# Nanobody replacements against a Hexamita inflata Sedlin-region protein

Target, the Sedlin N-terminal conserved region-containing protein of Hexamita inflata (possibly a single domain): MSAQVAILSKYETFIFSAQYNNKGQPETIDPMSQLFFYSLLDEIYIKINKQKTEEVSDYLLLNFAQNNGQKIHCYLTFSQNIMFLSISEDISVSDDLIRQFFFNFHKIYSIELLNPFYRDGAPVASEALLSDVSGIIMPIVGK

Starting binder, a 113-residue nanobody: DVQLVESGGGLVQPGGSLRLSCAASESLDSFRTVAWYRQGPGEQRELVAVIVRETKTIYADSVKGRFTISRDNAKNMVYLLMSNLRPEDTAVYYCNRGVSKPWGQGTQVTVSS

Computed backbone of the complex, before any changes:
Amino acid sequence: MSAQVAILSKYETFIFSAQYNNKGQPETIDPMSQLFFYSLLDEIYIKINKQKTEEVSDYLLLNFAQNNGQKIHCYLTFSQNIMFLSISEDISVSDDLIRQFFFNFHKIYSIELLNPFYRDGAPVASEALLSDVSGIIMPIVGK
Amino acid sequence: DVQLVESGGGLVQPGGSLRLSCAASESLDSFRTVAWYRQGPGEQRELVAVIVRETKTIYADSVKGRFTISRDNAKNMVYLLMSNLRPEDTAVYYCNRGVSKPWGQGTQVTVSS
């Protein structure tokens, strides 16, 4: 397992969860992943509130936690959703690539919101979303 | 500096019950999450249960249906009620609100005949 990706809604329900191998292919999700991401919520809000005024870093936490050889990053969106990226520590990734991942991930997610049948906070179980995220995780895990 | 102190561990027979306590040095009203972890002999620390705000609870599959996490904001306490205990539940149990803060001493639970 090389990467985990998730979106936690402002209602504290998971909209999306996925796990990818080192080829960027989806694989079976570790059921403990959601439990771990929930355990980080207090730390996330404390760190965001304590950050100095820097435009990008006010909403982005890079490598703010570690679990089982994974480095954890997150992005708090303007709409108050939390996007998680967990990457194997064996993978060397620049901060710029992680920022680009969250930018692209937010764009992909925003397109899903254009679906007129989507209800705010509901899970998105879409092969298209899973495939689109595979495409943006490849530059990170395929090294 | 907020401190969380674990207590309530002990020796119990298989099938028995224990209630662990986690005392906070400050008001729990400011805590979004509290979690219980455990570490068995020679094992890595693992997440057992999380309570988010006052009522949302999530459990590891290994304890689901047997353990209950709860909180009492008036007493500044978080509890882990453990029922139908098994030898595999033997561990030092810890409570924490994240992973970046120092861990407490924990409380030992031993399930043995």
């Amino acid at each position: 397992m090389s990467a985990q990706v998730a979106i936690l809604s402002k209602y504290e329900t998971f909209i999306f969860s996925a796990q990818y191998n080192n080829k960027g292919q989806p694989e079976t999700i570790d059921p403990m992943s959601q439990l771990f991401f929930y355990s980080l919520l207090d730390e996330i809000y404390i760190k965001i509130n304590k950050q100095k005024t820097e435009e990008v870093s006010d909403y982005l936490l890079l490598n703010f936690a570690q679990n089982n050889g994974q480095k954890i990053h997150c992005y708090l969106t303007f709409s108050q959703n939390i996007m998680f990226l967990s990457i194997s520590e064996d993978i060397s990734v620049s901060d710029d690539l992680i920022r680009q991942f969250f930018f692209n991930f937010h764009k992909i997610y925003s397109i899903e919101l254009l679906n007129p049948f989507y209800r705010d906070g509901a899970p998105v179980a879409s092969e298209a979303l899973l495939s689109d995220v595979s495409g943006i995780i490849m530059p990170i895990v395929g090294k | 500096d907020v401190q969380l102190v674990e207590s309530g561990g002990g020796l119990v027979q298989p099938g028995g019950s224990l209630r662990l306590s986690c005392a906070a040095s400050e008001s729990l009203d400011s805590f979004r999450t509290v979690a219980w972890y455990r570490q068995g002999p020679g094992e890595q620390r693992e997440l057992v249960a999380v309570i988010v705000r006052e009522t949302k609870t999530i459990y590891a599959d290994s304890v689901k249906g047997r353990f209950t996490i709860s909180r009492d904001n008036a007493k500044n306490m978080v509890y882990l009620l453990m029922s139908n205990l098994r030898p595999e539940d033997t561990a030092v149990y810890y409570c924490n609100r994240g992973v970046s803060k120092p861990w407490g001493q924990g409380t030992q639970v031993t399930v043995s005949s």

The site is mostly helical, running from target Met32 to Lys47, with Glu12 and Phe64 nearby. It offers hydrophobic side chains, including Leu35, Phe36, Tyr38 and Leu41, alongside acidic Glu12, Asp42 and Glu43. Numbering is sequential along each chain, not by an antibody scheme.

All structures and binding outcomes here are computed predictions, not assay measurements. Each variant is built on and compared with the reference, the best design so far.

## 1. T33P and I58R

Binder Thr33, in CDR1, rests against target Leu41, and Ile58, in CDR2, against Leu35 and Tyr38. What the pair produces is far weaker predicted binding, so the reference stands. No reliable pose emerges. Proline may distort the loop, or arginine may suit the hydrophobic patch poorly.

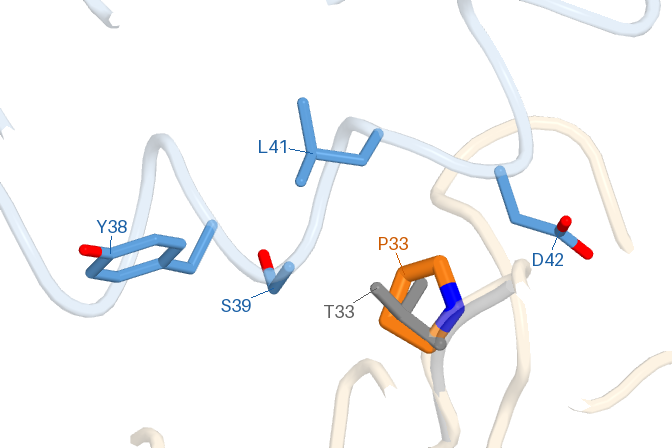
T33P laid onto the reference pose near target Tyr38, Ser39, Leu41 and Asp42, with the old side chain gray, the new orange and target residues blue. Each close-up shows one of several predicted models, with close polar atoms joined by dashes; the text goes by what most predictions agree on, which may be fewer bonds.

## 2. F31I

Binder Phe31, in CDR1, only grazes target Asp42. Introducing F31I is predicted to raise binding, and this variant becomes the reference. Ile31 is just as peripheral, while binder Lys56 gains packing on target Glu12 and loses a hydrogen bond to Tyr38. The contacts do not clearly explain the gain.

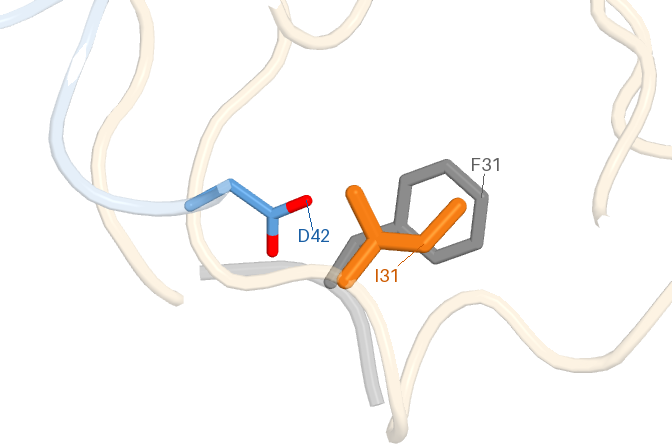
F31I beside target Asp42.

## 3. I31Y

Binder Ile31 has only that glancing contact with target Asp42. In the model, I31Y renders the binder less sticky toward the target, so Ile31 stays. Tyrosine also just brushes Asp42, and binder Lys56 stops packing on Glu12. With both aromatics trailing isoleucine, this position may prefer a smaller side chain.

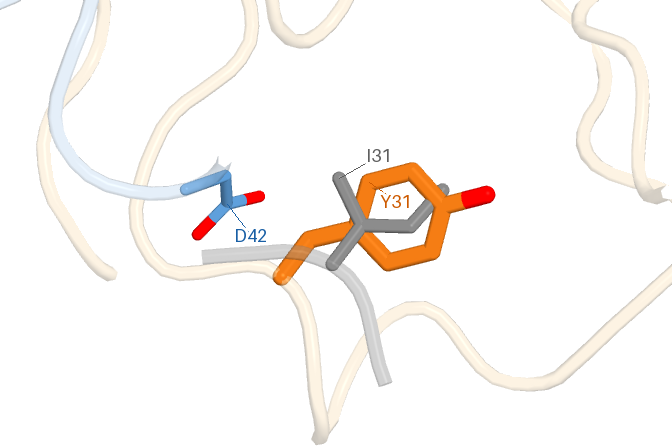
I31Y beside target Asp42.

## 4. R53Y and I58R

Binder Arg53, in CDR2, packs and forms a salt bridge with target Glu12, while Ile58 lies against Leu35 and Tyr38. With both replacements, predicted binding is greatly diminished, and neither is kept.

Tyr53 packs on and hydrogen-bonds to Glu12 but cannot pair with its charge. Arg58 retains the packing and adds a hydrogen bond to Tyr38, while binder Val52 and Lys56 lose packing contacts. The missing salt bridge is a plausible cause, though Arg58 may contribute.

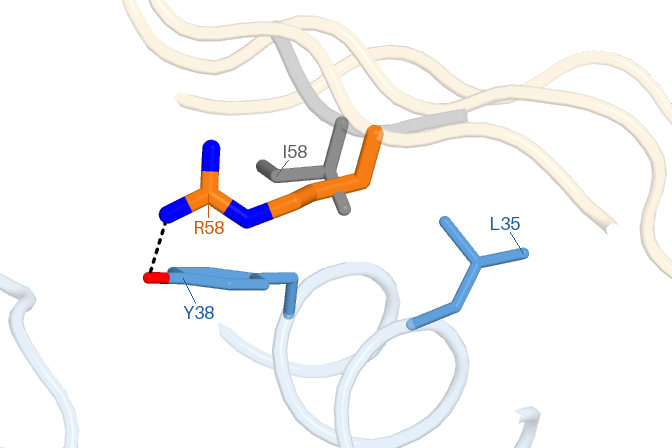
I58R beside target Leu35 and Tyr38.

## 5. R32T and I58L

Binder Arg32, in CDR1, forms a salt bridge with target Glu12, packs on Leu41, Asp42 and Tyr45, and hydrogen-bonds to Asp42 through its backbone. Ile58 covers Leu35 and Tyr38. What these replacements produce is tighter computed binding, making this the new reference.

Thr32 keeps the backbone bond and the packing on Asp42 and Tyr45, and Leu58 covers the same patch as isoleucine. Binder Lys56 regains its hydrogen bond to Tyr38, although it and Val52 no longer pack on Glu12. The Arg32 salt bridge appears dispensable, but neither replacement can be credited alone.

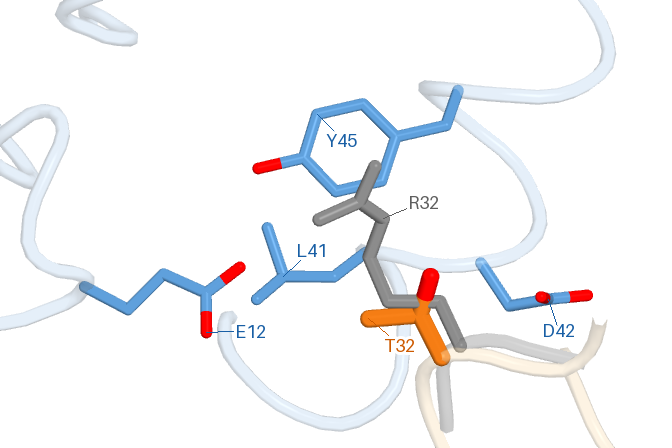
R32T among target Glu12, Leu41, Asp42 and Tyr45.

## 6. Y59N

Binder Tyr59, in CDR2, skims target Leu35. Introducing Y59N is expected to leave binding essentially intact, and the reference is unchanged. Asparagine makes the same marginal contact, suggesting that the ring contributes little.

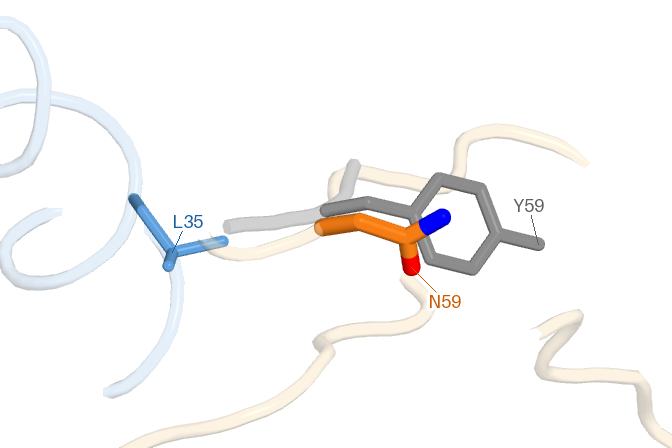
Y59N beside target Leu35.

## 7. R53F

Binder Arg53 still packs and pairs its charge with target Glu12. R53F renders the modelled binder far less sticky and is dropped. There is no trustworthy pose to inspect, but phenylalanine offers a carboxylate neither charge nor a hydrogen bond, which probably explains the loss.

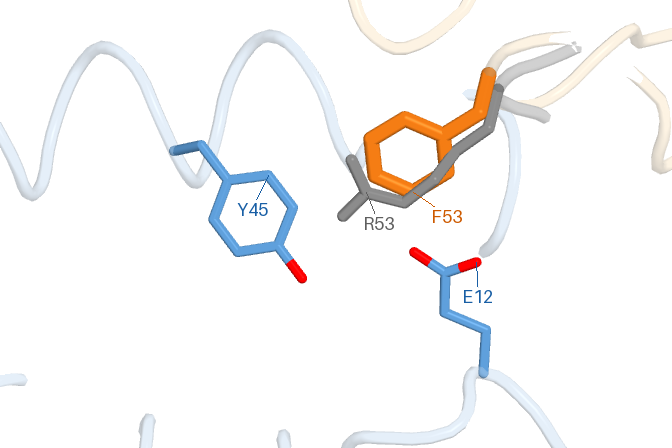
R53F near target Glu12 and Tyr45.

## 8. L28I and T33S

In CDR1, binder Leu28 has no steady target contact, and Thr33 now only brushes target Tyr38, Ser39, Leu41 and Asp42. In this double mutant, predicted binding is enhanced, and both replacements enter the reference.

Ile28 also lacks steady contact, but Ser33 hydrogen-bonds to the Asp42 backbone. Binder Ile31 now packs on Asp42, Thr32 packs on Leu41, and Ser100 bonds to the backbone of target Phe64. Losing threonine's methyl may let the loop settle closer, although Ile28 could also shape it.

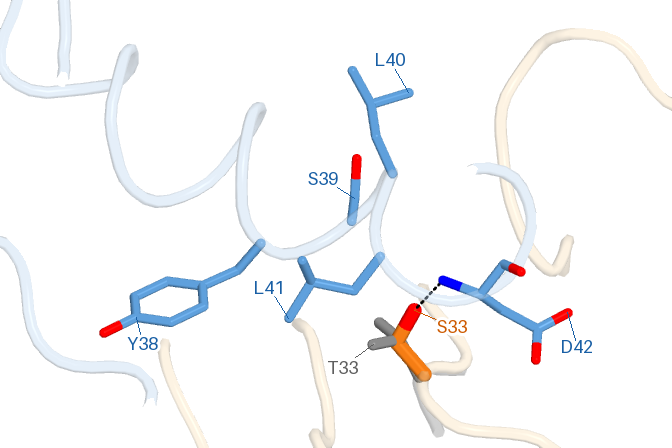
T33S beside target Tyr38, Ser39, Leu40, Leu41 and Asp42.

## 9. S33R and K56R

Binder Ser33 bonds to the target's Asp42 backbone. Lys56, in CDR2, hydrogen-bonds to the Glu12 backbone and to Tyr38, on which it also packs. What the two arginines produce is much weaker predicted binding, and both are discarded. The complex cannot be modelled with confidence. Arginine may be too large at 33, or may miss lysine's bonding geometry at 56.

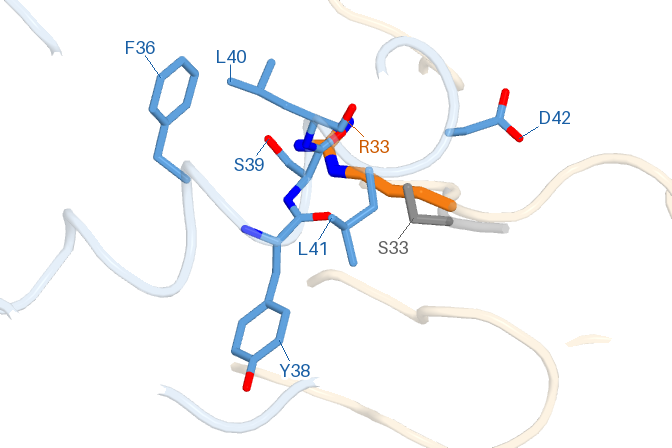
S33R laid onto the reference pose near target Phe36, Tyr38, Ser39, Leu40, Leu41 and Asp42.

## 10. T32I and L58V

Binder Thr32 touches target Leu41, Asp42 and Tyr45, with its backbone bonded to Asp42. Leu58 sits on Leu35 and Tyr38. Introducing both replacements is predicted to leave binding about level, so the reference holds.

Both new residues preserve those contacts. Binder Val52 gains packing on Leu41, while Ile31 loses it on Asp42. The hydrogen bond at 32 uses the backbone, which probably explains the tolerance there.

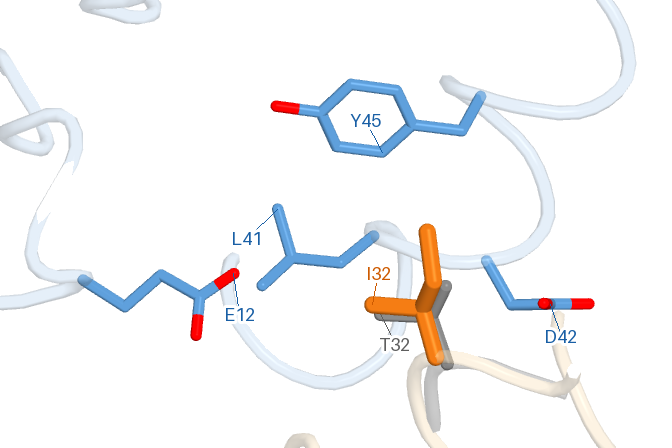
T32I among target Glu12, Leu41, Asp42 and Tyr45.

## 11. K101G

Binder Lys101, in CDR3, has no lasting contact with the target. K101G renders the binder no more or less sticky in the prediction and is not adopted. Glycine makes no steady contact either, and binder Leu58 loses its packing on Leu35. The lysine seems to add little to the interface.

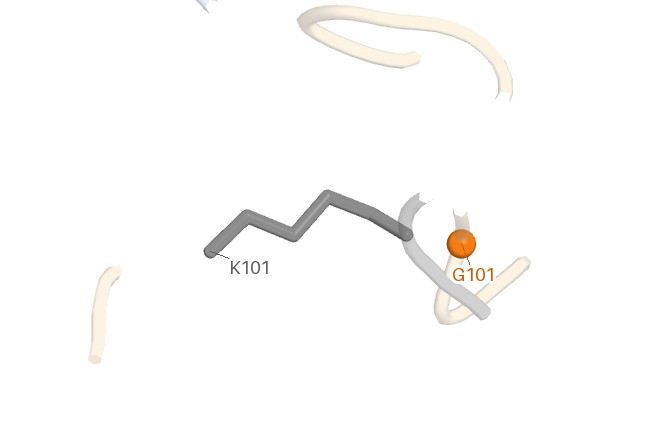
K101G, with no target residue close enough to draw.

## 12. R53F

This replacement returns on the updated reference, where binder Arg53 retains its packing and salt bridge with target Glu12. Predicted binding is again sharply diminished, and arginine stays. This time a pose shows Phe53 packing on Glu12 without the salt bridge, suggesting that contact alone cannot substitute for charge.

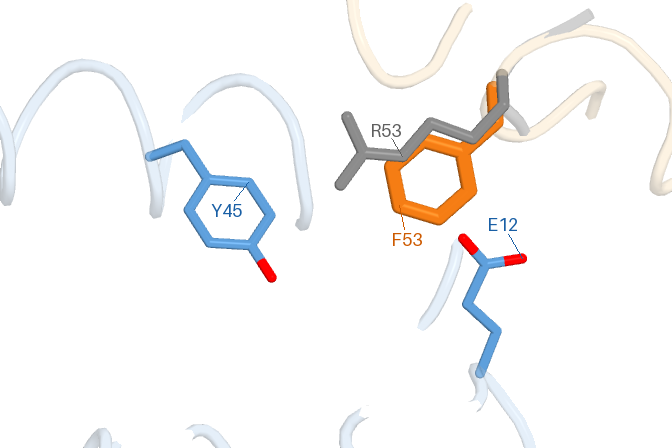
R53F near target Glu12 and Tyr45.

## 13. R53I and K56S

Binder Arg53 engages the side chain of target Glu12, while Lys56 holds its backbone and Tyr38. What this pair produces is far weaker computed binding, leaving the reference in place. No dependable pose is found. Two positive charges disappear and serine is probably too short to reach lysine's partners, but the effects cannot be separated.

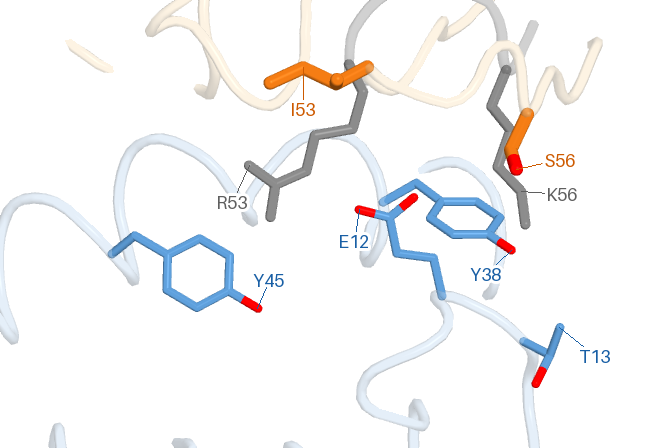
K56S and R53I near target Glu12, Thr13, Tyr38 and Tyr45.

## 14. K56W and S100H

Binder Lys56 links target Glu12 and Tyr38. Ser100, in CDR3, hydrogen-bonds to Glu43 and the Phe64 backbone. Introducing these replacements is predicted to lower binding greatly, and neither is retained.

Trp56 gives up lysine's contacts and packs on target Thr13 instead. His100 keeps the Phe64 bond, bonds to Glu43 through its own backbone, and packs on both. Binder Val99 gains contact with Phe36, while Ile31 stops packing on Asp42. The lost lysine bonds look the likelier cause, though histidine is not tested alone.

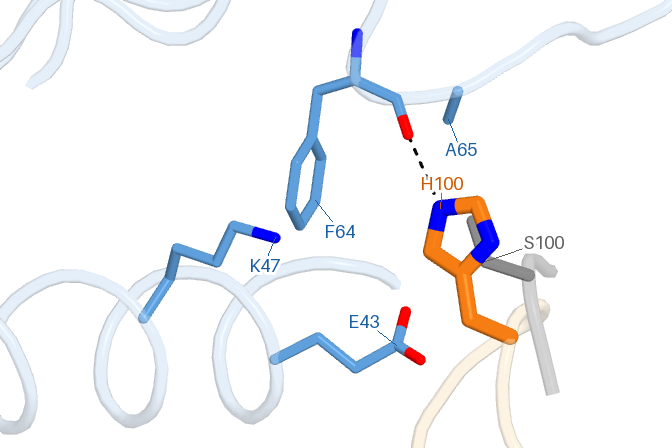
S100H among target Glu43, Lys47, Phe64 and Ala65.

## 15. R53M and Y59G

Binder Arg53 is salt-bridged to target Glu12, and Tyr59 lightly touches Leu35. The pair renders the modelled binder less sticky and is set aside.

Met53 scarcely reaches Glu12, and Gly59 remains marginal. Binder Val52 and Lys56 gain packing on Glu12, and Val52 on Leu41, without making up the difference. Since position 59 tolerates asparagine, the missing charge is the stronger suspect, although glycine could loosen the backbone.

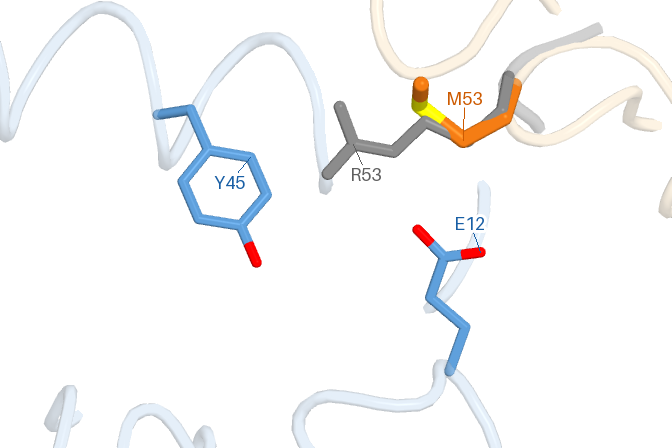
R53M near target Glu12 and Tyr45.

## 16. D29S and L58V

Binder Asp29, in CDR1, has no steady target contact, and Leu58 packs on target Leu35 and Tyr38. In this mutant, predicted binding is preserved, and the reference stays. Ser29 likewise makes no steady contact, Val58 keeps both partners, and binder Val52 again picks up Leu41. A smaller aliphatic residue appears sufficient at 58.

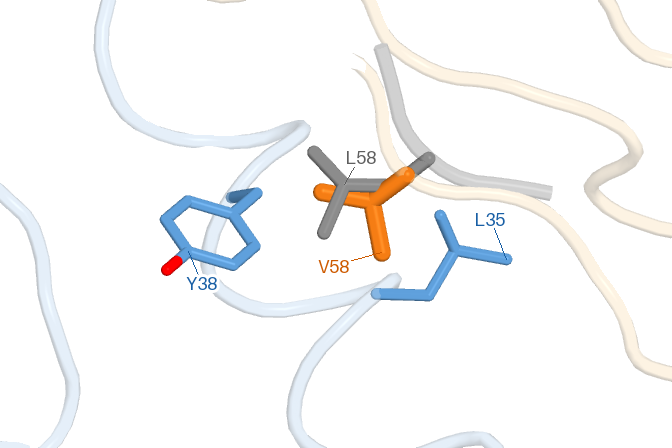
L58V beside target Leu35 and Tyr38.

## What this target wants from a binder

The best design is variant 8, carrying L28I, F31I, R32T, T33S and I58L. It is predicted to bind far better than the start, with a confidently modelled interface.

Final sequence: DVQLVESGGGLVQPGGSLRLSCAASESIDSITSVAWYRQGPGEQRELVAVIVRETKTLYADSVKGRFTISRDNAKNMVYLLMSNLRPEDTAVYYCNRGVSKPWGQGTQVTVSS

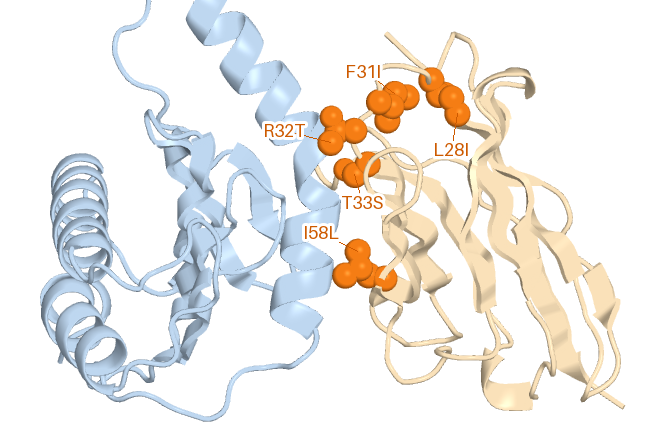
The final complex, with the target pale blue, the binder pale orange and side chains that differ from the start as orange spheres.

The predictions favor polar anchors around a hydrophobic patch. The best-supported anchor is binder Arg53, paired with target Glu12. Lys56, bonded to the Glu12 backbone and Tyr38, also looks worth keeping, though it is only replaced in pairs. Binder Arg97 pairs with Asp42, and Val99 and Ser100 bond to Glu43; Arg97 and Val99 are untested.

Binder Leu47, Val50, Val52, Leu58 and Ala60 cover target Met32, Leu35, Phe36, Tyr38 and Ser39. Of these, only 58 is varied, and it accepts leucine, isoleucine or valine. Near target Asp42, the models favor compact CDR1 residues: isoleucine at 31, threonine or isoleucine at 32, and serine at 33. Positions 29, 59 and 101 appear permissive.

The predictions argue against uncharged residues at 53 and aromatics at 31. They also suggest avoiding proline or arginine at 33, arginine at 58 and replacements of Lys56, although that evidence comes from paired changes.